Scientist: Which surface does this nanobody cover on its target, an ArsR-type helix-turn-helix domain protein?

The target is: MNSDKILFKLHAEVCNSMGHPIRLETVHLLKEAELSFSEIAELIGVGKSTLARHLSLMVSNGIIIQRKEGVNVYYKIASPKITTACALMREVLIERLKSNIDIIPNVD

The starting binder is: EVQLVESGGGLVQPGGSLRLSCAASGSLSSNGRMAWYRQAPGKGRELVAGISSLGITEYADSVKGRFTISRDNAKNTLYLQMNSLRPEDTAVYYCAFVRRDLERGKLITYWGQGTLVTVSS

Co-folded model of the target and the binder:
Amino acid sequence: MNSDKILFKLHAEVCNSMGHPIRLETVHLLKEAELSFSEIAELIGVGKSTLARHLSLMVSNGIIIQRKEGVNVYYKIASPKITTACALMREVLIERLKSNIDIIPNVD
Amino acid sequence: EVQLVESGGGLVQPGGSLRLSCAASGSLSSNGRMAWYRQAPGKGRELVAGISSLGITEYADSVKGRFTISRDNAKNTLYLQMNSLRPEDTAVYYCAFVRRDLERGKLITYWGQGTLVTVSS
């Protein structure tokens, strides 16, 4: 078994699990606090069935951790390294857009 | 805190256009979601369009293809471009801002005062 080949495949699957605006915003929202399913849905503004599909993918790939408390479901980021990686990729994008002299709205 | 002031409402003929604005006292680039709601006489308040902190948009089916939500962080302003207006679009339009209150650990919504849009011949 070629461990490097398997690792690259798993790495690609993890990256794919974050490669969607809804999933990226979920990571952004969970940066500071654990949030309920309803809070995430309301802050992003997406339908509950759509959000459930995205969060399920993120849970299965180890990006977020699900916790059930009674009828409520909560999510937190699995590692702060994930939020750091997403933030770094956003910084790279912003730097590239600025060097192309595009008008960029204020970003955090 | 966040204060929201809507403007741009008025009387317009069917098929016309209006652009609503919502000026915020704070930064629109916060982690909050912004939205336009409307309330027609005798009806409840309904979502028209929303935009998340990172730019994900949502539209009510009745306005898809006719209305466009956007925001300008340099001016701290939320916009609603309303094209192809119909009499059914007549309502008071409200700006809303939803964010997590860190001290209370729950969401809080700020509302503007509303701006009237009338679509009639």
């Amino acid at each position: 078994m070629n461990s490097d080949k398997i690792l690259f495949k798993l790495h690609a699957e993890v990256c794919n699990s974050m490669g969607h605006p809804i999933r990226l915003e979920t990571v952004h929202l969970l940066k500071e606090a654990e949030l309920s399913f309803s809070e995430i849905a309301e802050l992003i503004g997406v339908g509950k069935s759509t959000l459930a599909r995205h969060l399920s993918l993120m849970v299965s790939n180890g990006i977020i951790i699900q916790r059930k408390e009674g009828v409520n479901v909560y999510y937190k980021i699995a590692s702060p390294k994930i939020t750091t990686a997403c933030a770094l990729m956003r910084e790279v994008l912003i730097e590239r857009l600025k060097s192309n002299i595009d008008i960029i709205p204020n970003v955090d | 805190e966040v204060q929201l002031v809507e403007s741009g409402g008025g009387l317009v003929q069917p098929g016309g256009s209006l652009r609503l604005s919502c000026a915020a006292s704070g930064s629109l680039s916060s982690n909050g979601r912004m939205a336009w709601y409307r309330q027609a006489p005798g009806k409840g308040r309904e979502l028209v369009a929303g935009i998340s902190s990172l730019g994900i948009t949502e539209y009510a089916d009745s306005v898809k293809g006719r209305f466009t939500i956007s925001r300008d962080n340099a001016k701290n302003t939320l916009y609603l471009q309303m094209n192809s207006l119909r009499p059914e679009d007549t309502a008071v339009y409200y700006c809303a801002f939803v964010r997590r209150d860190l001290e209370r650990g729950k969401l809080i919504t700020y509302w503007g005062q509303g701006t009237l849009v009338t679509v009639s011949s």

Colleague: It covers helices and adjoining loops, where the target's Glu25, Glu39 and Glu42 lie among Pro21, Ile22, His28, Leu35, Leu43 and Ile44. Numbering is sequential along each chain, including the nanobody. All structures and outcomes here are computed, not measured.

Scientist: Tell me whether S53A, in CDR2, affects binding.

Colleague: It seems to: predicted binding improves, making this the incumbent. Ser53 hydrogen-bonds to the target's Glu25 through both backbone and side chain, and alanine keeps only the backbone bond. The hydroxyl is apparently dispensable, though the contacts don't explain the gain.

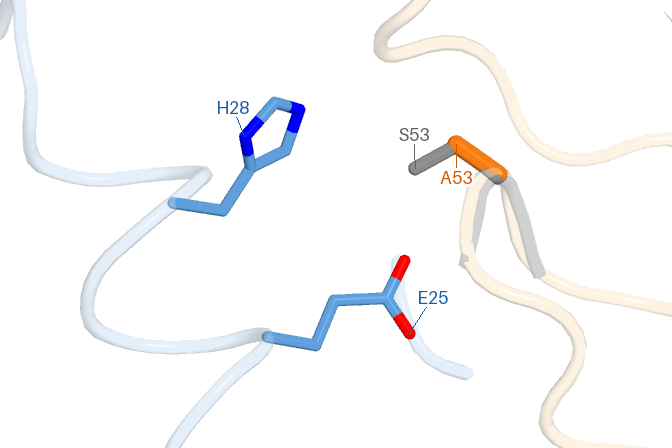
S53A beside the target's Glu25 and His28, with the old side chain gray, the new one orange and target residues blue. Only one of the repeated predictions is pictured each time, with dashes for its possible hydrogen bonds; some don't hold up in repeat predictions, and the text doesn't count them.

Scientist: Does I56L, also in CDR2, improve recognition?

Colleague: No, predicted recognition worsens, so Ile56 stays. Isoleucine rests against the target's Pro21, Ile22 and Ile44, whereas leucine misses Ile44. Both are hydrophobic, so the position of the branch probably decides the fit.

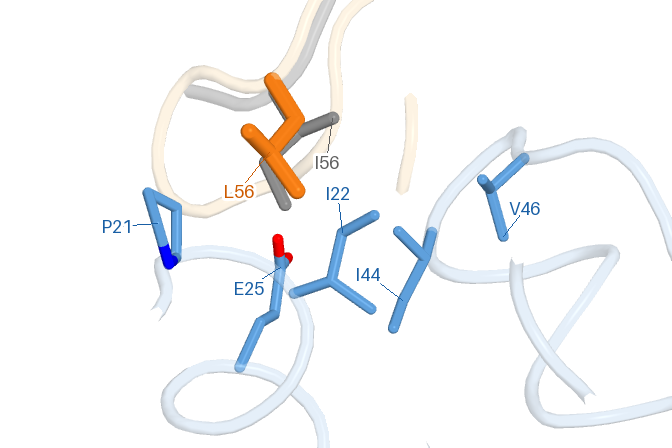
I56L with the target's Pro21, Ile22 and Ile44.

Scientist: Is A53R worth synthesizing for tighter binding?

Colleague: No, it is predicted to bind worse, and Ala53 stays. Arginine keeps the backbone bond to the target's Glu25 but forms no salt bridge. Its bulk may be a burden with nothing to repay it.

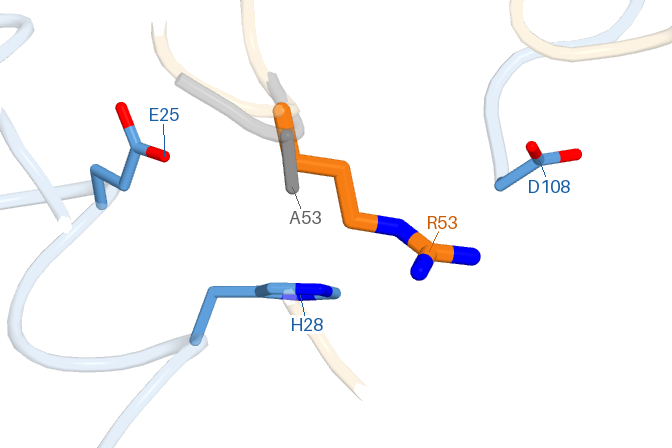
A53R with the target's Glu25, His28 and Asp108.

Scientist: In the model, does L54I+V98N tighten or loosen the complex?

Colleague: It loosens it greatly, leaving no reliable placement, and is dropped. In the incumbent, CDR2's Leu54 lies against the target's Glu25 and His28 and bonds to Glu25 through its backbone, while CDR3's Val98 meets Glu42. Either branching near the backbone at 54 or polarity at 98 could be responsible.

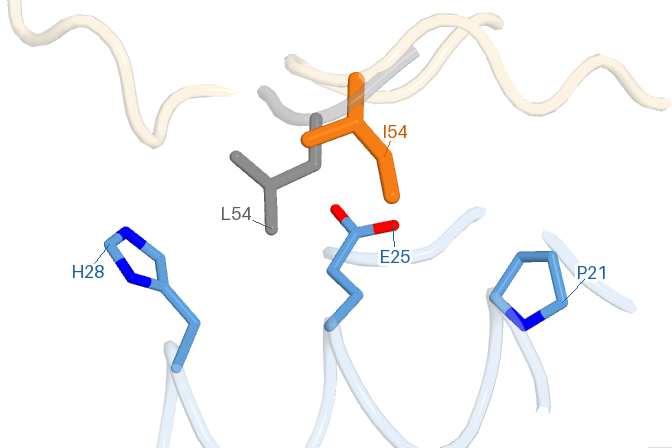
L54I with the target's Pro21, Glu25 and His28.

Scientist: Is E58N+R100Y an improvement or a regression over the incumbent?

Colleague: A predicted improvement, and both changes carry forward. In CDR3, Tyr100 gives up arginine's salt bridge with the target's Glu39, but keeps touching Leu35 and Glu39 and adds Ala33. CDR2's position 58 only grazes Gly45 either way. The ring may suit this partly nonpolar patch, though removing an acid near an acidic target could also help.

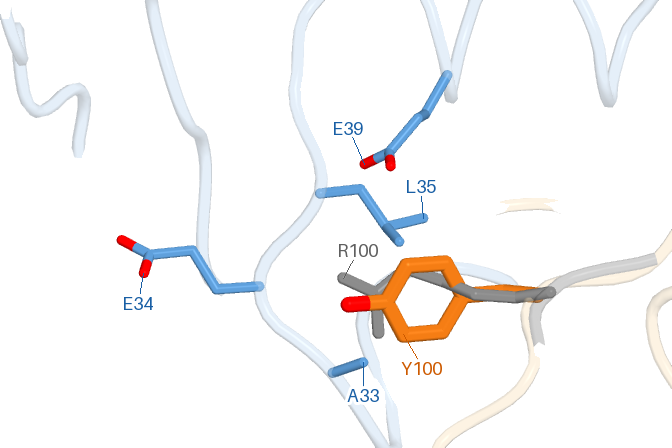
R100Y with the target's Ala33, Leu35 and Glu39.

Scientist: Tell me whether S52V+G105R affects binding.

Colleague: It seems to: predicted binding weakens sharply, with no trustworthy pose, so the incumbent stands. CDR2's Ser52 hydrogen-bonds to the target's Glu25 and nestles against Ile44, and valine cannot make that side-chain bond. CDR3's Gly105 hardly reaches Glu39, but arginine there might distort the loop.

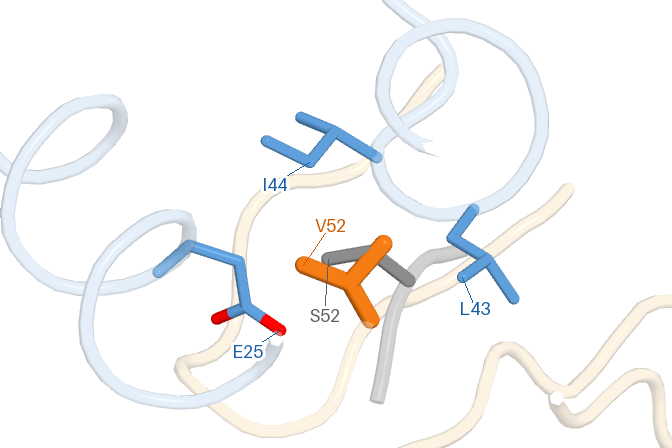
S52V with the target's Glu25, Leu43 and Ile44.

Scientist: Does R33K+G105H improve recognition?

Colleague: No, predicted recognition is about the same, and neither change is kept. CDR1's Arg33 lies on the target's Leu43 and Gly45. Lysine retains Leu43 and gains a salt bridge to Glu42 and a hydrogen bond to its backbone, while the binder's Asn58 picks up Gly45. His105, like glycine, only brushes Glu39. New polar contacts need not bring a net gain.

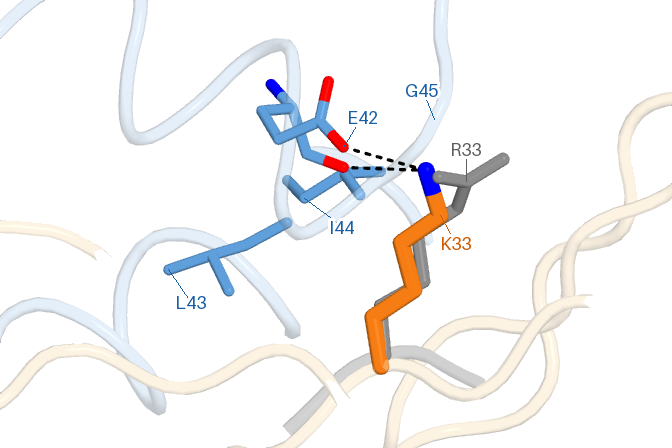
R33K with the target's Glu42, Leu43 and Gly45.

Scientist: Is I56Y+V98F worth synthesizing?

Colleague: No, it is expected to bind far worse, so it is set aside. The model finds no convincing pose. Ile56 fits against the target's Pro21, Ile22 and Ile44, and Val98 now only skims Glu42 and Leu43. An aromatic ring may be too large at either position.

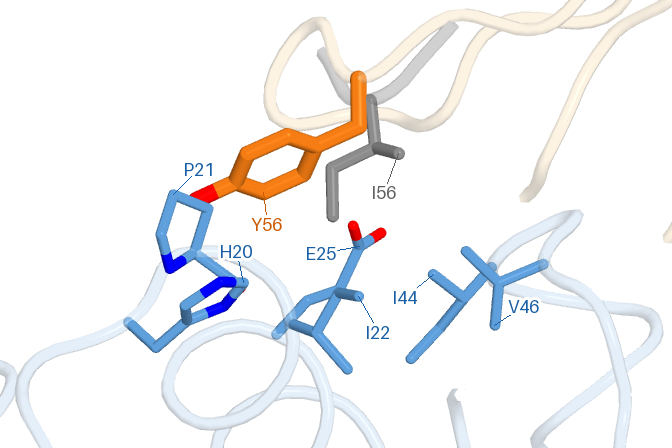
I56Y laid onto the earlier design's pose, with the target's Pro21, Ile22 and Ile44.

Scientist: Does Y100A+L107H tighten or loosen the modelled complex?

Colleague: It loosens it severely, with no dependable pose, and the incumbent remains. Alanine removes the ring covering the target's Ala33, Leu35 and Glu39. Histidine puts a polar ring where CDR3's Leu107 meets Glu39, Glu42 and Leu43. Together they plausibly strip away much of that loop's packing.

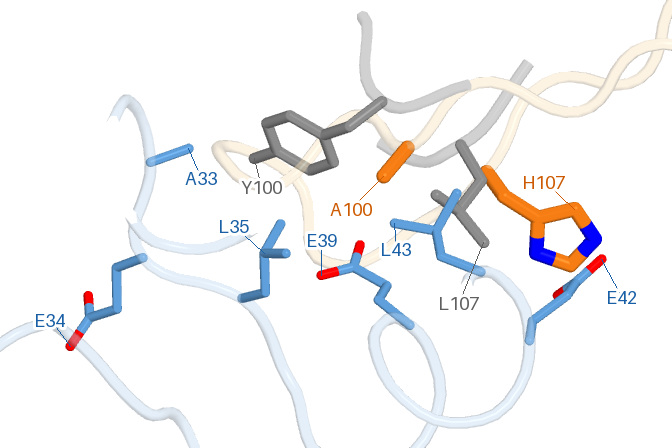
Y100A+L107H laid onto the earlier design's pose, with the target's Ala33, Leu35, Glu39, Glu42 and Leu43.

Scientist: Is L54H+Y100A an improvement or a regression?

Colleague: A large predicted regression, so it goes no further. His54 preserves leucine's contacts and adds a hydrogen bond to the target's Glu25. The binder's Ile56 also gains Glu25, and its Leu102 gains Ala33. But Ala100 loses tyrosine's packing, scarcely reaching Leu35 and Leu43. I suspect the missing ring, although histidine isn't cleared.

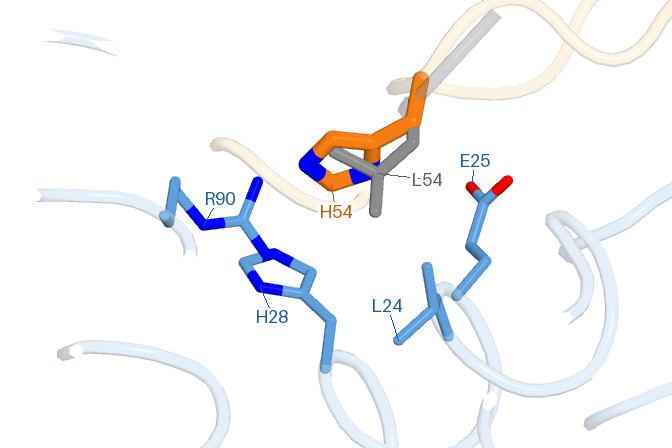
L54H with the target's Glu25, His28 and Arg90.

Scientist: Tell me whether S30D+R99E affects binding.

Colleague: It seems to: predicted binding improves, and this becomes the incumbent. In CDR1, Ser30 only grazes the target's His28. Aspartate settles against it, makes a backbone hydrogen bond to it and forms a salt bridge with Lys31, while the binder's Asn31 loses its bond to His28. CDR3's position 99 stays at the fringe of Leu43. Asp30 offers the likelier explanation, but it isn't tested alone.

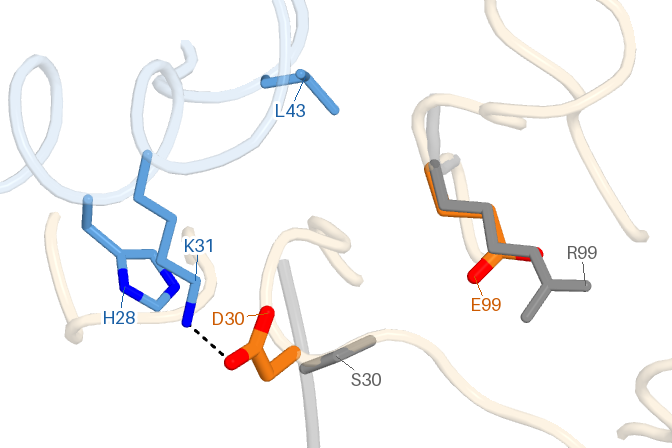
S30D+R99E with the target's His28, Lys31 and Leu43.

Scientist: Does N31M+Y100V improve recognition?

Colleague: No, predicted recognition is much worse, and the pair is discarded. Met31 lies against the target's Leu29 and Lys31, where asparagine made only glancing contacts, but the binder's Asp30 loses its packing against His28. Val100 holds Leu35 and lets go of Ala33 and Glu39. A small hydrophobic residue may not span that patch.

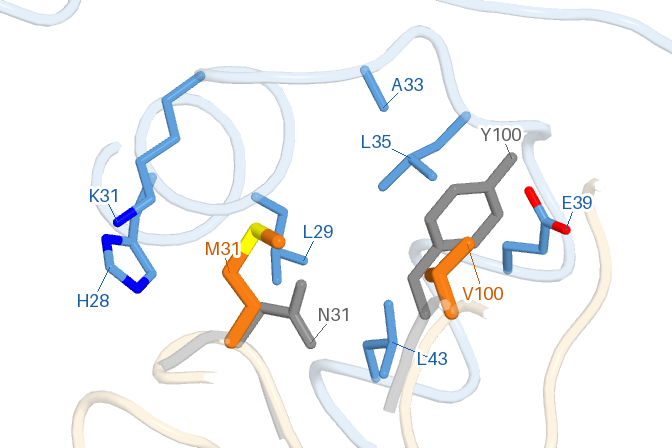
N31M+Y100V with the target's His28, Leu29, Lys31, Ala33, Leu35 and Glu39.

Scientist: Is R33Y+L54K worth synthesizing?

Colleague: No, predicted binding is far worse, without a credible pose, so the incumbent holds. By now Arg33 has a salt bridge with the target's Glu42, which tyrosine cannot form. Leu54 touches Arg90 as well as Glu25 and His28, so lysine might meet a like charge. Either could do the damage.

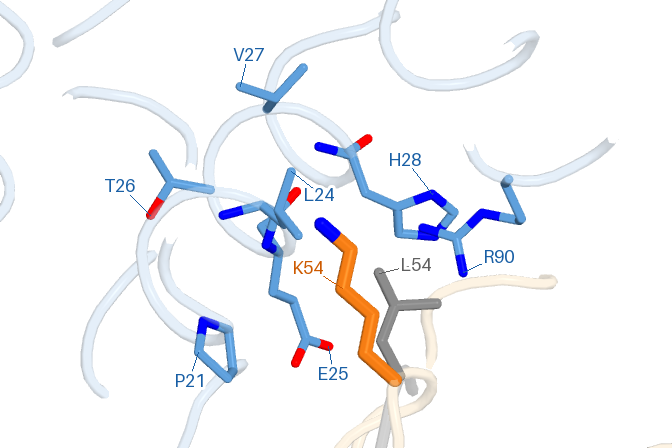
L54K laid onto the earlier design's pose, with the target's Glu25, His28 and Arg90.

Scientist: Does R33A+I56E tighten or loosen the modelled complex?

Colleague: It loosens it drastically, leaving the placement uncertain, and isn't kept. Alanine lacks Arg33's reach to the target's Glu42, Leu43 and Gly45. Glutamate brings charge to the hydrophobic patch of Pro21, Ile22 and Ile44, close to acidic Glu25. Both look costly, and their effects can't be separated.

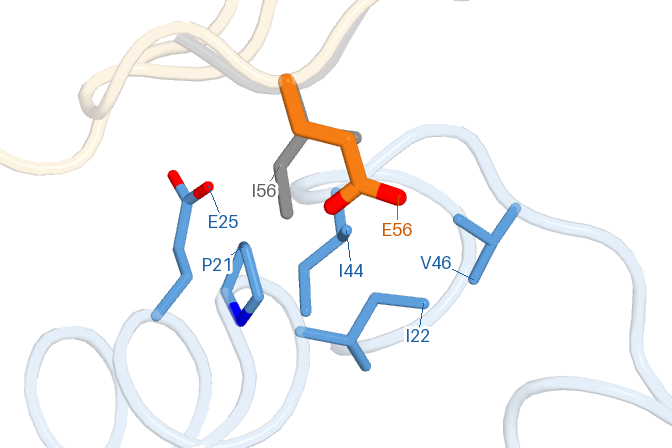
I56E laid onto the earlier design's pose, with the target's Pro21, Ile22, Glu25 and Ile44.

Scientist: Is L107I an improvement or a regression?

Colleague: Neither; it is predicted to perform on par, and Leu107 stays. Isoleucine keeps the target's Glu39 and Glu42 but loses Leu43, while the binder's Val98 closes on Glu42. That trade may even out.

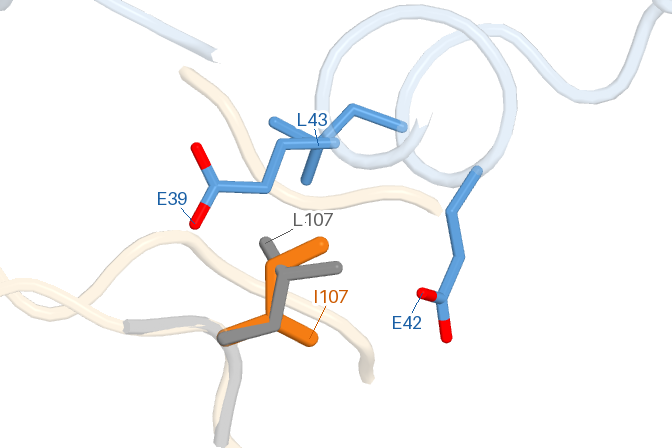
L107I with the target's Glu39, Glu42 and Leu43.

Scientist: Tell me whether D30T+L107Y affects binding.

Colleague: It seems to: predicted binding falls steeply, and no pose is convincing, so the incumbent stays. Threonine cannot reproduce Asp30's salt bridge with the target's Lys31, and tyrosine may crowd Leu107's place against Glu39, Glu42 and Leu43. This round can't divide the blame.

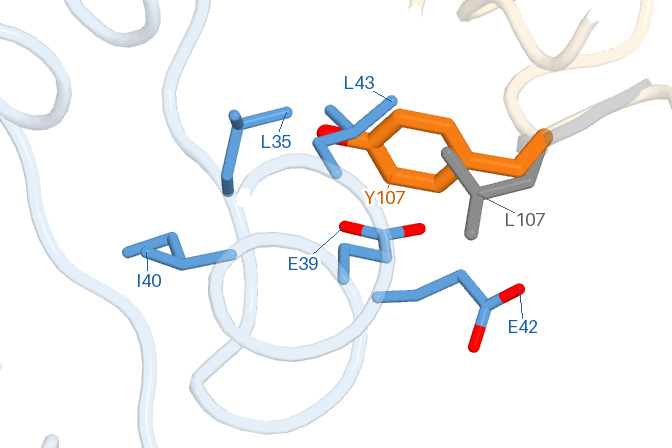
L107Y laid onto the earlier design's pose, with the target's Glu39, Glu42 and Leu43.

Scientist: Which design comes out best overall?

Colleague: The one carrying S30D+S53A+E58N+R99E+R100Y. It is predicted to bind far better than the start, with a confidently modelled interface. At the margins, its Leu102 touches the target's Glu32, and its framework Arg19 pairs with Asp108.

Its sequence is: EVQLVESGGGLVQPGGSLRLSCAASGSLSDNGRMAWYRQAPGKGRELVAGISALGITNYADSVKGRFTISRDNAKNTLYLQMNSLRPEDTAVYYCAFVEYDLERGKLITYWGQGTLVTVSS

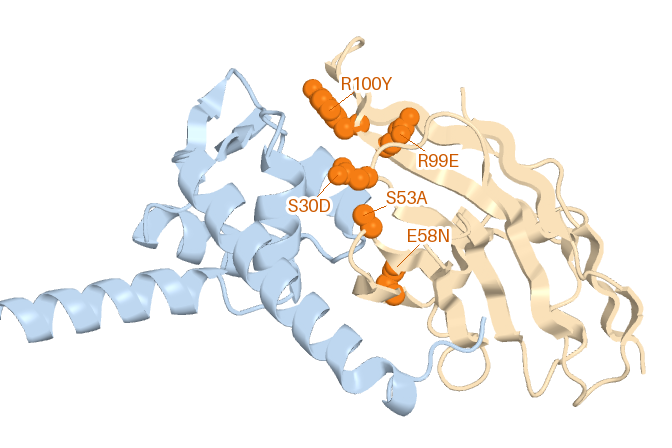
The whole final complex, with the target pale blue, the binder pale orange and side chains that differ from the start as orange spheres.

Scientist: So what does this target want from a binder?

Colleague: The predictions favor a CDR2 fitted around the target's Glu25, with hydrogen bonds from Ser52 and the backbone at 53 and 54. They favor small alanine at 53, leucine at 54 against His28, and isoleucine at 56 on Pro21, Ile22 and Ile44. CDR1 does well with an acid at 30 facing the target's Lys31 and a long basic residue at 33 near Glu42. CDR3 does well with tyrosine at 100 across Ala33, Leu35 and Glu39, and leucine or isoleucine at 107.

They disfavor arginine at 53 and leucine at 56. Less certainly, because these come from paired changes, they argue against shrinking 100, replacing Ser52, Leu54 or Val98, removing the charge at 30 or 33, and putting rings at 56 or 107 or an acid at 56. Acidic as this surface is, close fit appears to matter more than added positive charge.